A proline followed by two glycines marks one edge of the binding site on this target, a Cupin 2 conserved barrel domain protein. Its rigid ring offers a small nonpolar surface, while its neighbours leave the loop's backbone exposed.

The target sequence: MIPAAARTDTRGNDVTEPHQGAGPVVIPAEQLRLPGGRTLRFEGKDHGSGVSFFLVISNPGEGPALHRHPYTETWSVLEGEATIRIGDEDVVAHAGDTTVVPPDTWHAFTNTGDGDLRMMCIHASPVMLQDDHPAP

The starting design, a 71-residue helical minibinder: MDELLKELREKFKDLLSDEMFEEIKKAIKKNPSVVKRIFALYDEKLENISPEDIDVQELAKEVVESSQFVY

A model of the two together, with the target as the first chain:
């Protein structure tokens, strides 16, 4: 008798022990949470993933200073409103919207809504790299 | 917003080095939430340990180091 569940090609199977190398794991959100904050940070190099990300959860008026990366960053707004600077252009994004920041392009954003901004910020690299804008 | 930094300095001046204060100032330029996160982390620690047992220098270091990359 062969259990039907064991048959799925995902079988990888459901043994709940650590996998060596690239096996499936669940990373609890608390392990990714930044100290003293709500935002999560995931660095792909530590987990065999080709991307890194921040899941931003920020208060009205909050946002990073201008910076850039040598890879694309993709932003997906999950809740709230962000006013986004990419290069010399400003755009506003709301829940459901997606924006792409090209490589080597100065960018920043601010939560310009009246509640939480929840935004997935995906870096197209397993290693986070950054230039900070030199201006005052 | 020197006000939050002044509050941090007043509350922790005997517990944070001058070098750590300079690192905090640099981190604030990248992300203004750094000081609020230091206070929030301190309050989290107080839920489980007495104030005299909290290593404020290490706590601030954790927040500053986690702020080197921004979104």

At the outset, the binder's third and fourth helices meet that target loop, P35, G36 and G37. Its second helix reaches target A65 and D132, and its tail, F69, V70 and Y71, extends toward the barrel's strands. Every structure here is predicted, and every binding outcome is computed from those structures rather than measured. Each trial edits the best binder so far, called the parent sequence.

## Trial 1: K29R and V70A

In the K29R and V70A variant, the binder's predicted hold on the target is about the same. In helix 2, K29 only grazes target A65, whereas arginine hydrogen-bonds to the backbone of target A135. In the tail, alanine gives up valine's contact with target P64 but keeps the contact with H67 and the backbone hydrogen bond to Q130.

Nearby, binder F69 gains target F54, and binder Y71 trades target F109 for L34. The gains and losses may cancel, and neither edit is kept.

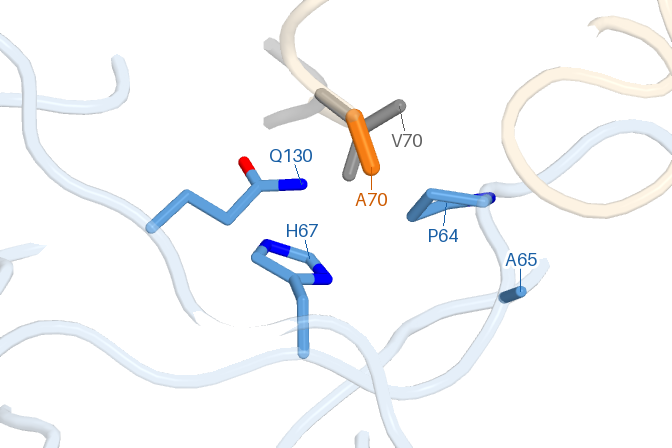
V70A, with the old side chain in gray, the new one in orange, and target P64, A65, H67 and Q130 in blue. Here and below, any dashes link polar atoms that lie close in one sampled model; only those that persist from model to model count as bonds in the text.

## Trial 2: K29R and F69Y

With K29R and F69Y, predicted binding is roughly preserved. This time arginine merely brushes target A65, as lysine does. Tyrosine at 69 lies against target M128, L129 and Q130 just like phenylalanine, and adds a hydrogen bond to the M128 backbone. That bond may only repay the cost of taking a hydroxyl out of water. The parent sequence stays.

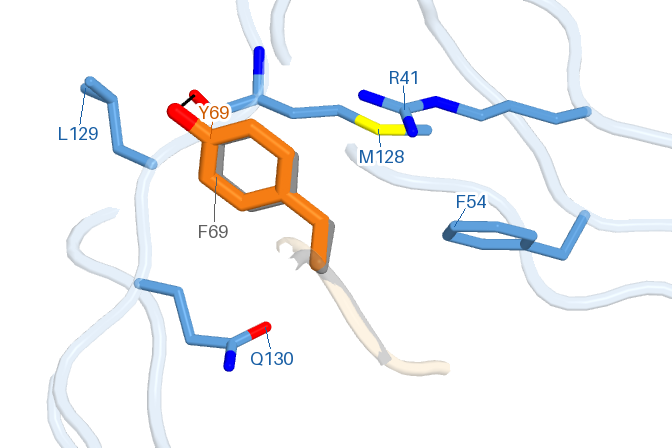
F69Y beside target F54, M128, L129 and Q130.

## Trial 3: S66L and V70S

The complex bearing S66L and V70S is predicted to be far looser than with the parent sequence. Binder S66, in helix 4, normally rests against target P35 while its backbone hydrogen-bonds to target R41, and binder V70 touches target P64 and H67. The variant cannot be placed reliably, so its contacts are unknown. Leucine may be too bulky beside the proline, but the paired edits cannot be separated here, and both are dropped.

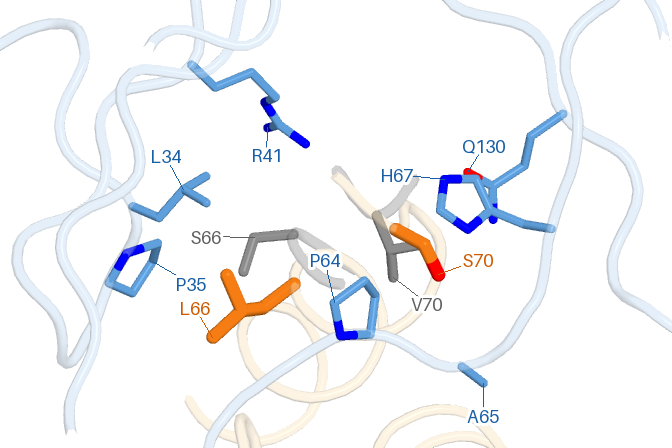
S66L and V70S with target P35, R41, P64, H67 and Q130.

## Trial 4: S66E and V70D

Should S66E and V70D be adopted, the target is expected to be held far more weakly. No dependable bound arrangement emerges. Both edits put a carboxylate where the parent sequence meets a target proline, P35 for binder position 66 and P64 for position 70. Burying a charge without a partner is costly, which could explain trouble at either site. Neither edit goes forward.

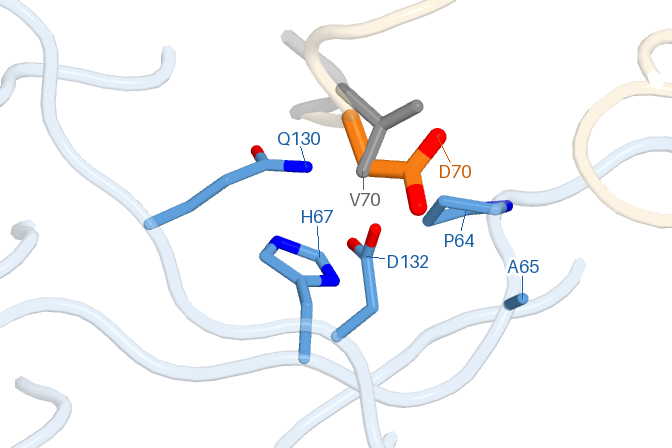
V70D among target P64, A65, H67, Q130 and D132.

## Trial 5: K30Q and N31Y

K30Q with N31Y is predicted to impair binding severely. Binder K30, at the end of helix 2, forms a salt bridge with target D132 and a backbone-to-backbone hydrogen bond with target A65. Binder N31 has no steady partner.

The variant's position on the target is uncertain. Neutral glutamine cannot replace the salt bridge, and tyrosine adds bulk to a short connecting loop, so either could be responsible. Both are discarded.

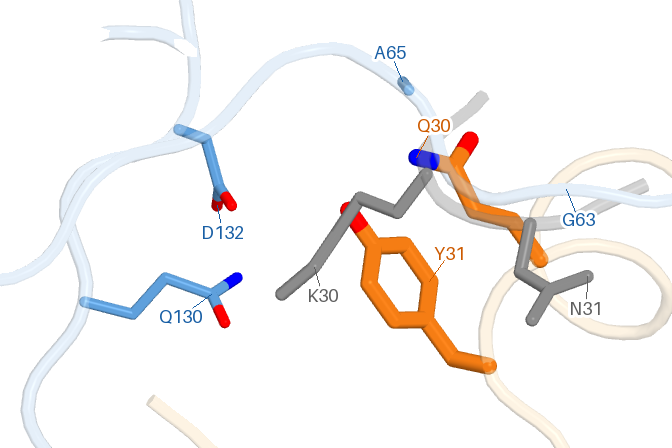
K30Q and N31Y, laid onto the parent sequence's pose, near target G63, A65, Q130 and D132.

## Trial 6: R37K and S66F

Under R37K and S66F, the modelled interaction is strongly disfavoured. Binder R37, in helix 3, lies along target L34, G36 and G37 and hydrogen-bonds to the backbone of P35. Lysine keeps the charge but lacks arginine's flat guanidinium group, while phenylalanine at 66 may crowd the same target loop. With no trustworthy pose for the variant, both explanations remain inferences. The parent sequence is retained.

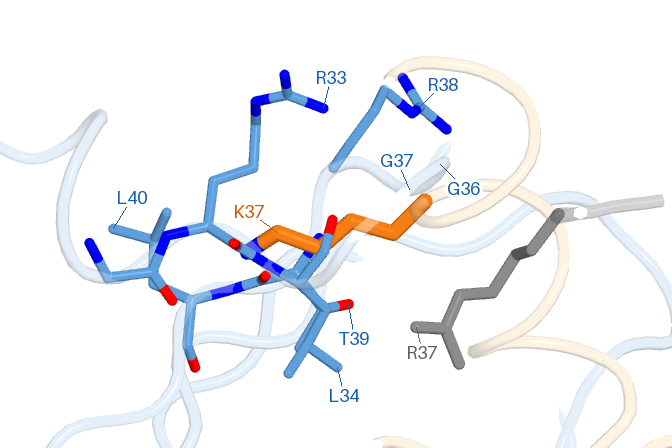
R37K, laid onto the parent sequence's pose, beside target R33, L34, G36 and G37.

## Trial 7: R37E and V70N

In the R37E and V70N variant, the binder's computed hold is far weaker. Glutamate shortens the side chain at 37 and cannot donate arginine's hydrogen bond to target P35. Asparagine puts an amide where valine meets target P64 and H67. The prediction settles on no convincing complex, leaving each edit's share unclear, and both are set aside.

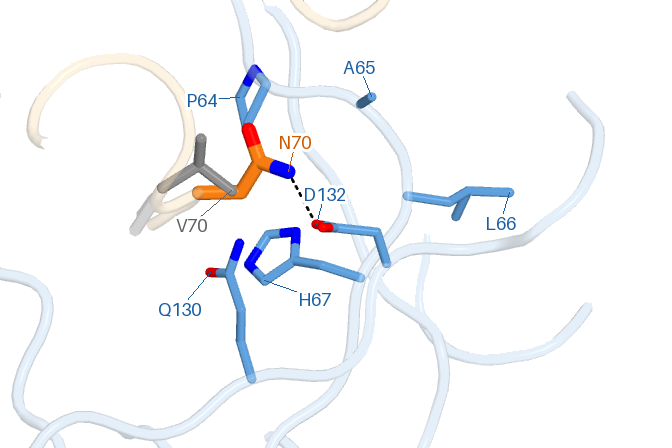
V70N with target P64, A65, H67 and Q130.

## Trial 8: Y71P

With Y71P, predicted binding is enhanced. The binder's terminal tyrosine contacts target T39, F54, V56, P64 and F109. Proline lets go of T39 and P64, keeps the hydrophobic strand residues F54, V56 and F109, and reaches C121. Its backbone also gains a hydrogen bond to target H67.

A compact, rigid ring probably seats the chain's end better in this pocket. As a lone edit, Y71P earns the credit, and it joins the parent sequence.

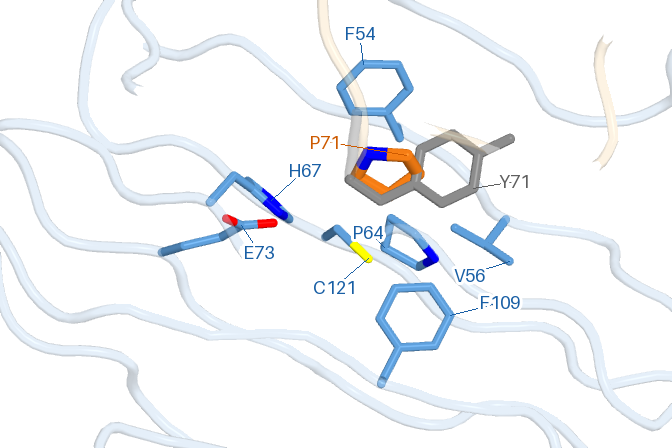
Y71P among target F54, V56, H67, F109 and C121.

## Trial 9: E62D and V63L

The complex bearing E62D and V63L is predicted to be looser than with the parent sequence. In helix 4, binder E62 leans on target P35, and aspartate, one carbon shorter, loses that contact. Binder position 63 only skims the proline as either valine or leucine. Binder F69 gains target F54, evidently without compensating. The lost contact or aspartate's poorer fit to a helix may matter, though leucine could contribute too. Neither edit is kept.

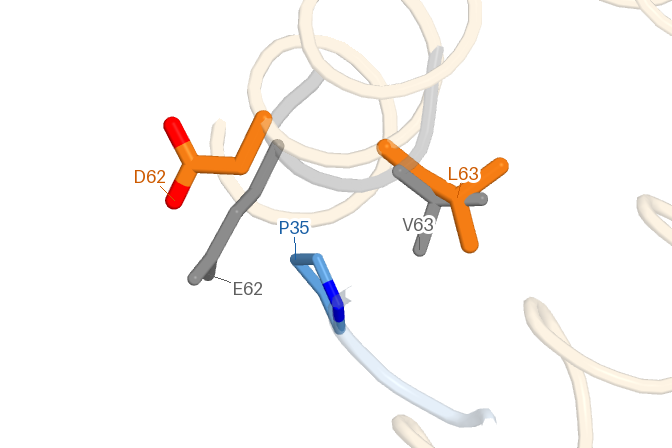
E62D and V63L next to target P35.

## Trial 10: N48E and V70S

Should N48E and V70S be adopted, the target is expected to be held more tightly. Serine at 70 keeps valine's contact with target H67 and its backbone hydrogen bond to Q130, and adds a side-chain hydrogen bond to that glutamine. It releases target P64, which binder P71 now touches. Position 48, in helix 3, has no steady target contact before or after.

The serine offers the more visible explanation, although an indirect effect of N48E is possible. The result also casts suspicion on S66L in trial 3, albeit with a different tail. Both N48E and V70S are carried forward.

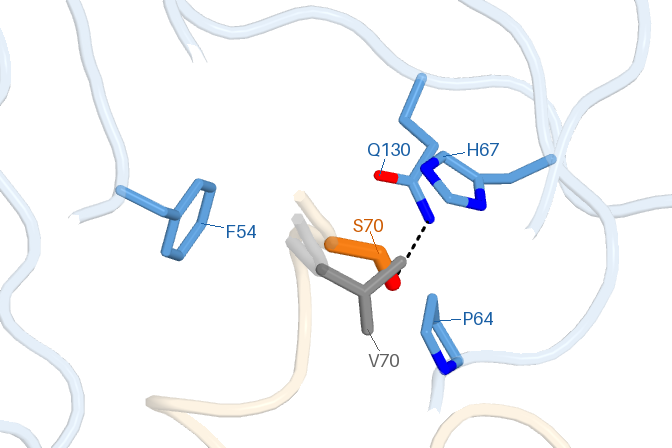
V70S with target F54, P64, H67 and Q130.

## Trial 11: L41H and V63Y

L41H with V63Y is predicted to impair binding greatly. In the parent sequence, binder L41 lightly brushes target P35 and G36, and binder V63 now rests against P35. The variant has no reliable placement. Rings arriving from both helix 3 and helix 4 might crowd the target loop or disturb the binder's own fold, but no contacts are available to settle this. The pair is dropped.

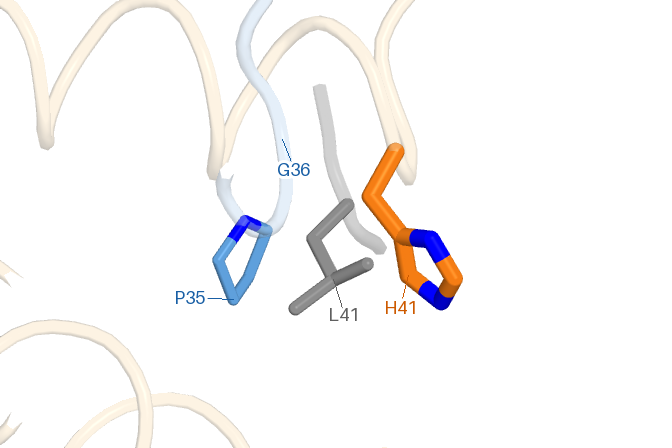
L41H, laid onto the parent sequence's pose, near target P35 and G36.

## Trial 12: D18E and F69Y

Under D18E and F69Y, the modelled interaction is essentially unaffected. Binder position 18, in helix 2, makes no steady target contact with either acid. Tyrosine at 69 again keeps phenylalanine's contacts and bonds to the backbone of target M128. Meanwhile, binder K36 loses a salt bridge with target E62, and binder P71 slips off target P64. The added bond brings no evident net gain, and the parent sequence stands.

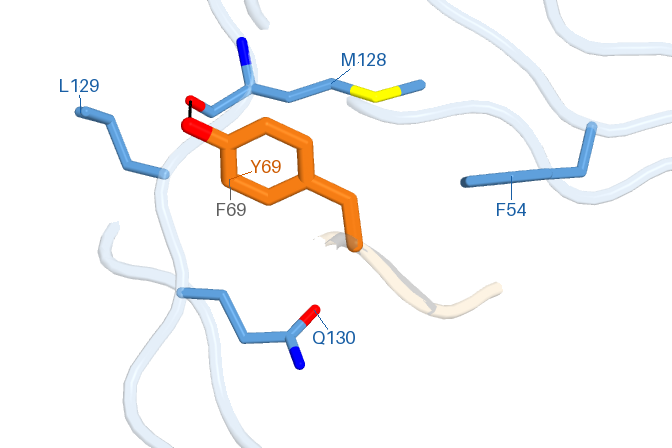
F69Y against target M128, L129 and Q130, with F54 also drawn.

## Trial 13: P32N and L41Y

In the P32N and L41Y variant, the binder's predicted hold is stronger. In the loop before helix 3, P32 scarcely reaches target G63. Asparagine, which can donate hydrogen bonds as proline cannot, bonds to the backbones of target G61 and G63 and contacts target E62. Its neighbours engage too, binder N31 with target P64 and binder S33 with target E62.

Tyrosine at 41 turns leucine's glancing touch into close packing against target P35 and G36, a surface that suits an aromatic face. These gains apparently outweigh the loss of the salt bridge from binder K36 to target E62, and of the contact between binder E62 and target P35. Both edits enter the parent sequence, with the credit unresolved between them.

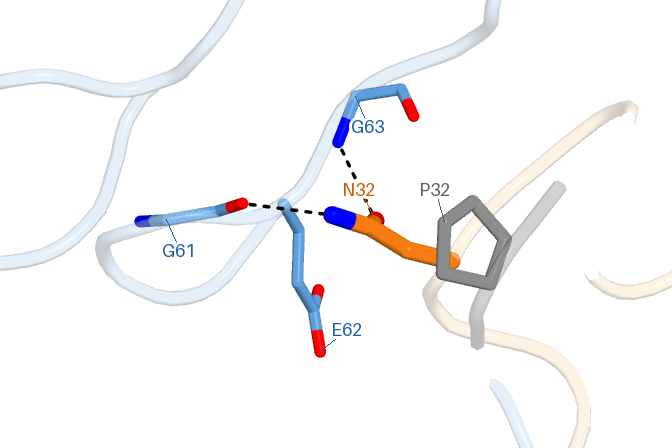
P32N beside target G61, E62 and G63.

## Trial 14: R37F and A40S

With R37F and A40S, predicted binding is sharply diminished. Phenylalanine touches target P35 and G36, but loses arginine's reach to L34 and G37 and its hydrogen bond to the P35 backbone. Serine at 40 loses alanine's contact with target G36, and binder Y41 comes away from that glycine too. Helix 3 seems to fit the loop less closely, through either edit or both, and neither is kept.

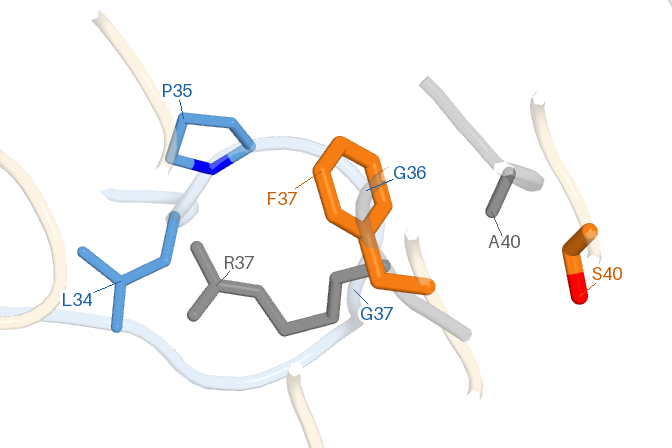
R37F and A40S along target L34, P35, G36 and G37.

## Trial 15: R37L

The complex bearing R37L is predicted to be looser than with the parent sequence. Leucine only grazes target P35, G36 and G37, and arginine's hydrogen bond disappears. Elsewhere, binder S33 gains a hydrogen bond to target E62, while binder N31 leaves target P64.

This lone edit isolates the arginine's value. Exposed backbone probably rewards a long side chain that both lies flat and donates a hydrogen bond, consistent with the earlier lysine, glutamate and phenylalanine variants. R37 stays.

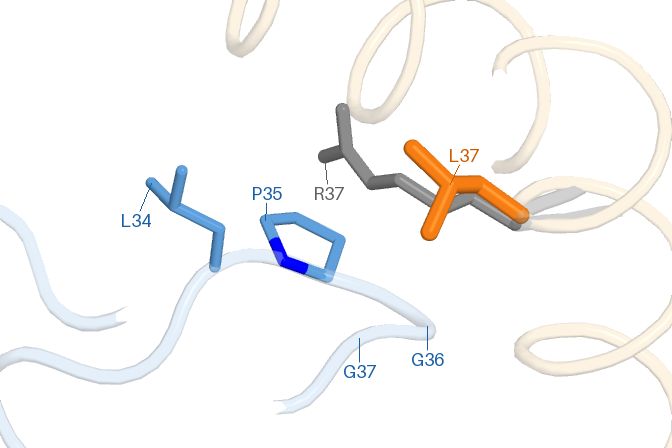
R37L facing target L34, P35, G36 and G37.

## Trial 16: L15N and F69Y

Should L15N and F69Y be adopted, the target is expected to be held about equally tightly. Binder loop position 15 has no steady target contact in either form. Tyrosine at 69 once more preserves the ring's contacts and bonds to the backbone of target M128, while the backbone of binder S70 gains a hydrogen bond to target H123. The contacts do not explain why these additions bring no benefit. Neither edit is adopted.

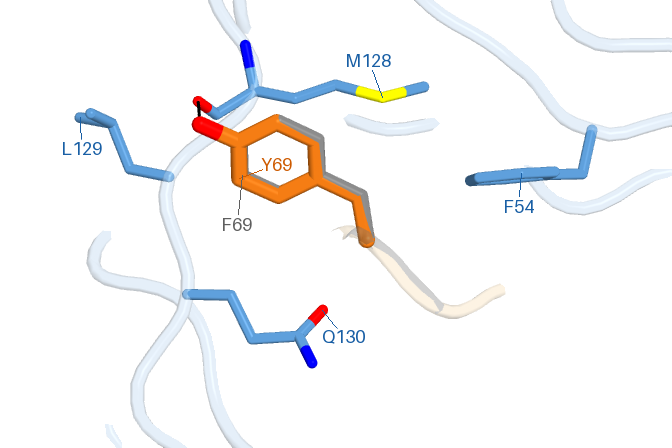
F69Y with target F54, M128, L129 and Q130.

## What the target wants

The best design carries P32N, L41Y, N48E, V70S and Y71P. It is predicted to bind far better than the starting design, and its interface is modelled with confidence.

The final sequence: MDELLKELREKFKDLLSDEMFEEIKKAIKKNNSVVKRIFAYYDEKLEEISPEDIDVQELAKEVVESSQFSP

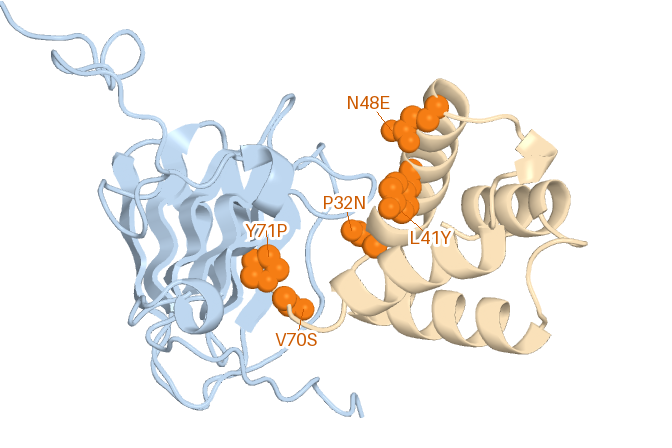
The whole final complex, with the target in pale blue, the binder in pale orange, and side chains that differ from the start as orange spheres.

At the barrel, the predictions favour a binder tail ending in small residues. Proline at 71 sits among target F54, V56, P64, F109 and C121, and serine at 70 hydrogen-bonds to target Q130. An aromatic ring at 69 covers target M128 through Q130, with phenylalanine and tyrosine serving about equally.

Along the target's proline and glycine loop, they favour arginine at binder position 37, accompanied by small residues at 40 and 66 and tyrosine at 41. At target G61 through G63, they favour a hydrogen-bond donor such as asparagine at binder position 32, though its benefit is seen only together with that tyrosine. Salt bridges from binder K30 to target D132 and from binder E44 to target R33 complete the interface.

The clearest thing to avoid is replacing binder R37. Paired edits also argue, less directly, against enlarging binder S66 or V63, shortening binder E62, placing an acid at 70, or removing the charge at 30. Overall, the predictions favour side chains that fit closely against this target's loops and supply hydrogen bonds to their exposed backbone.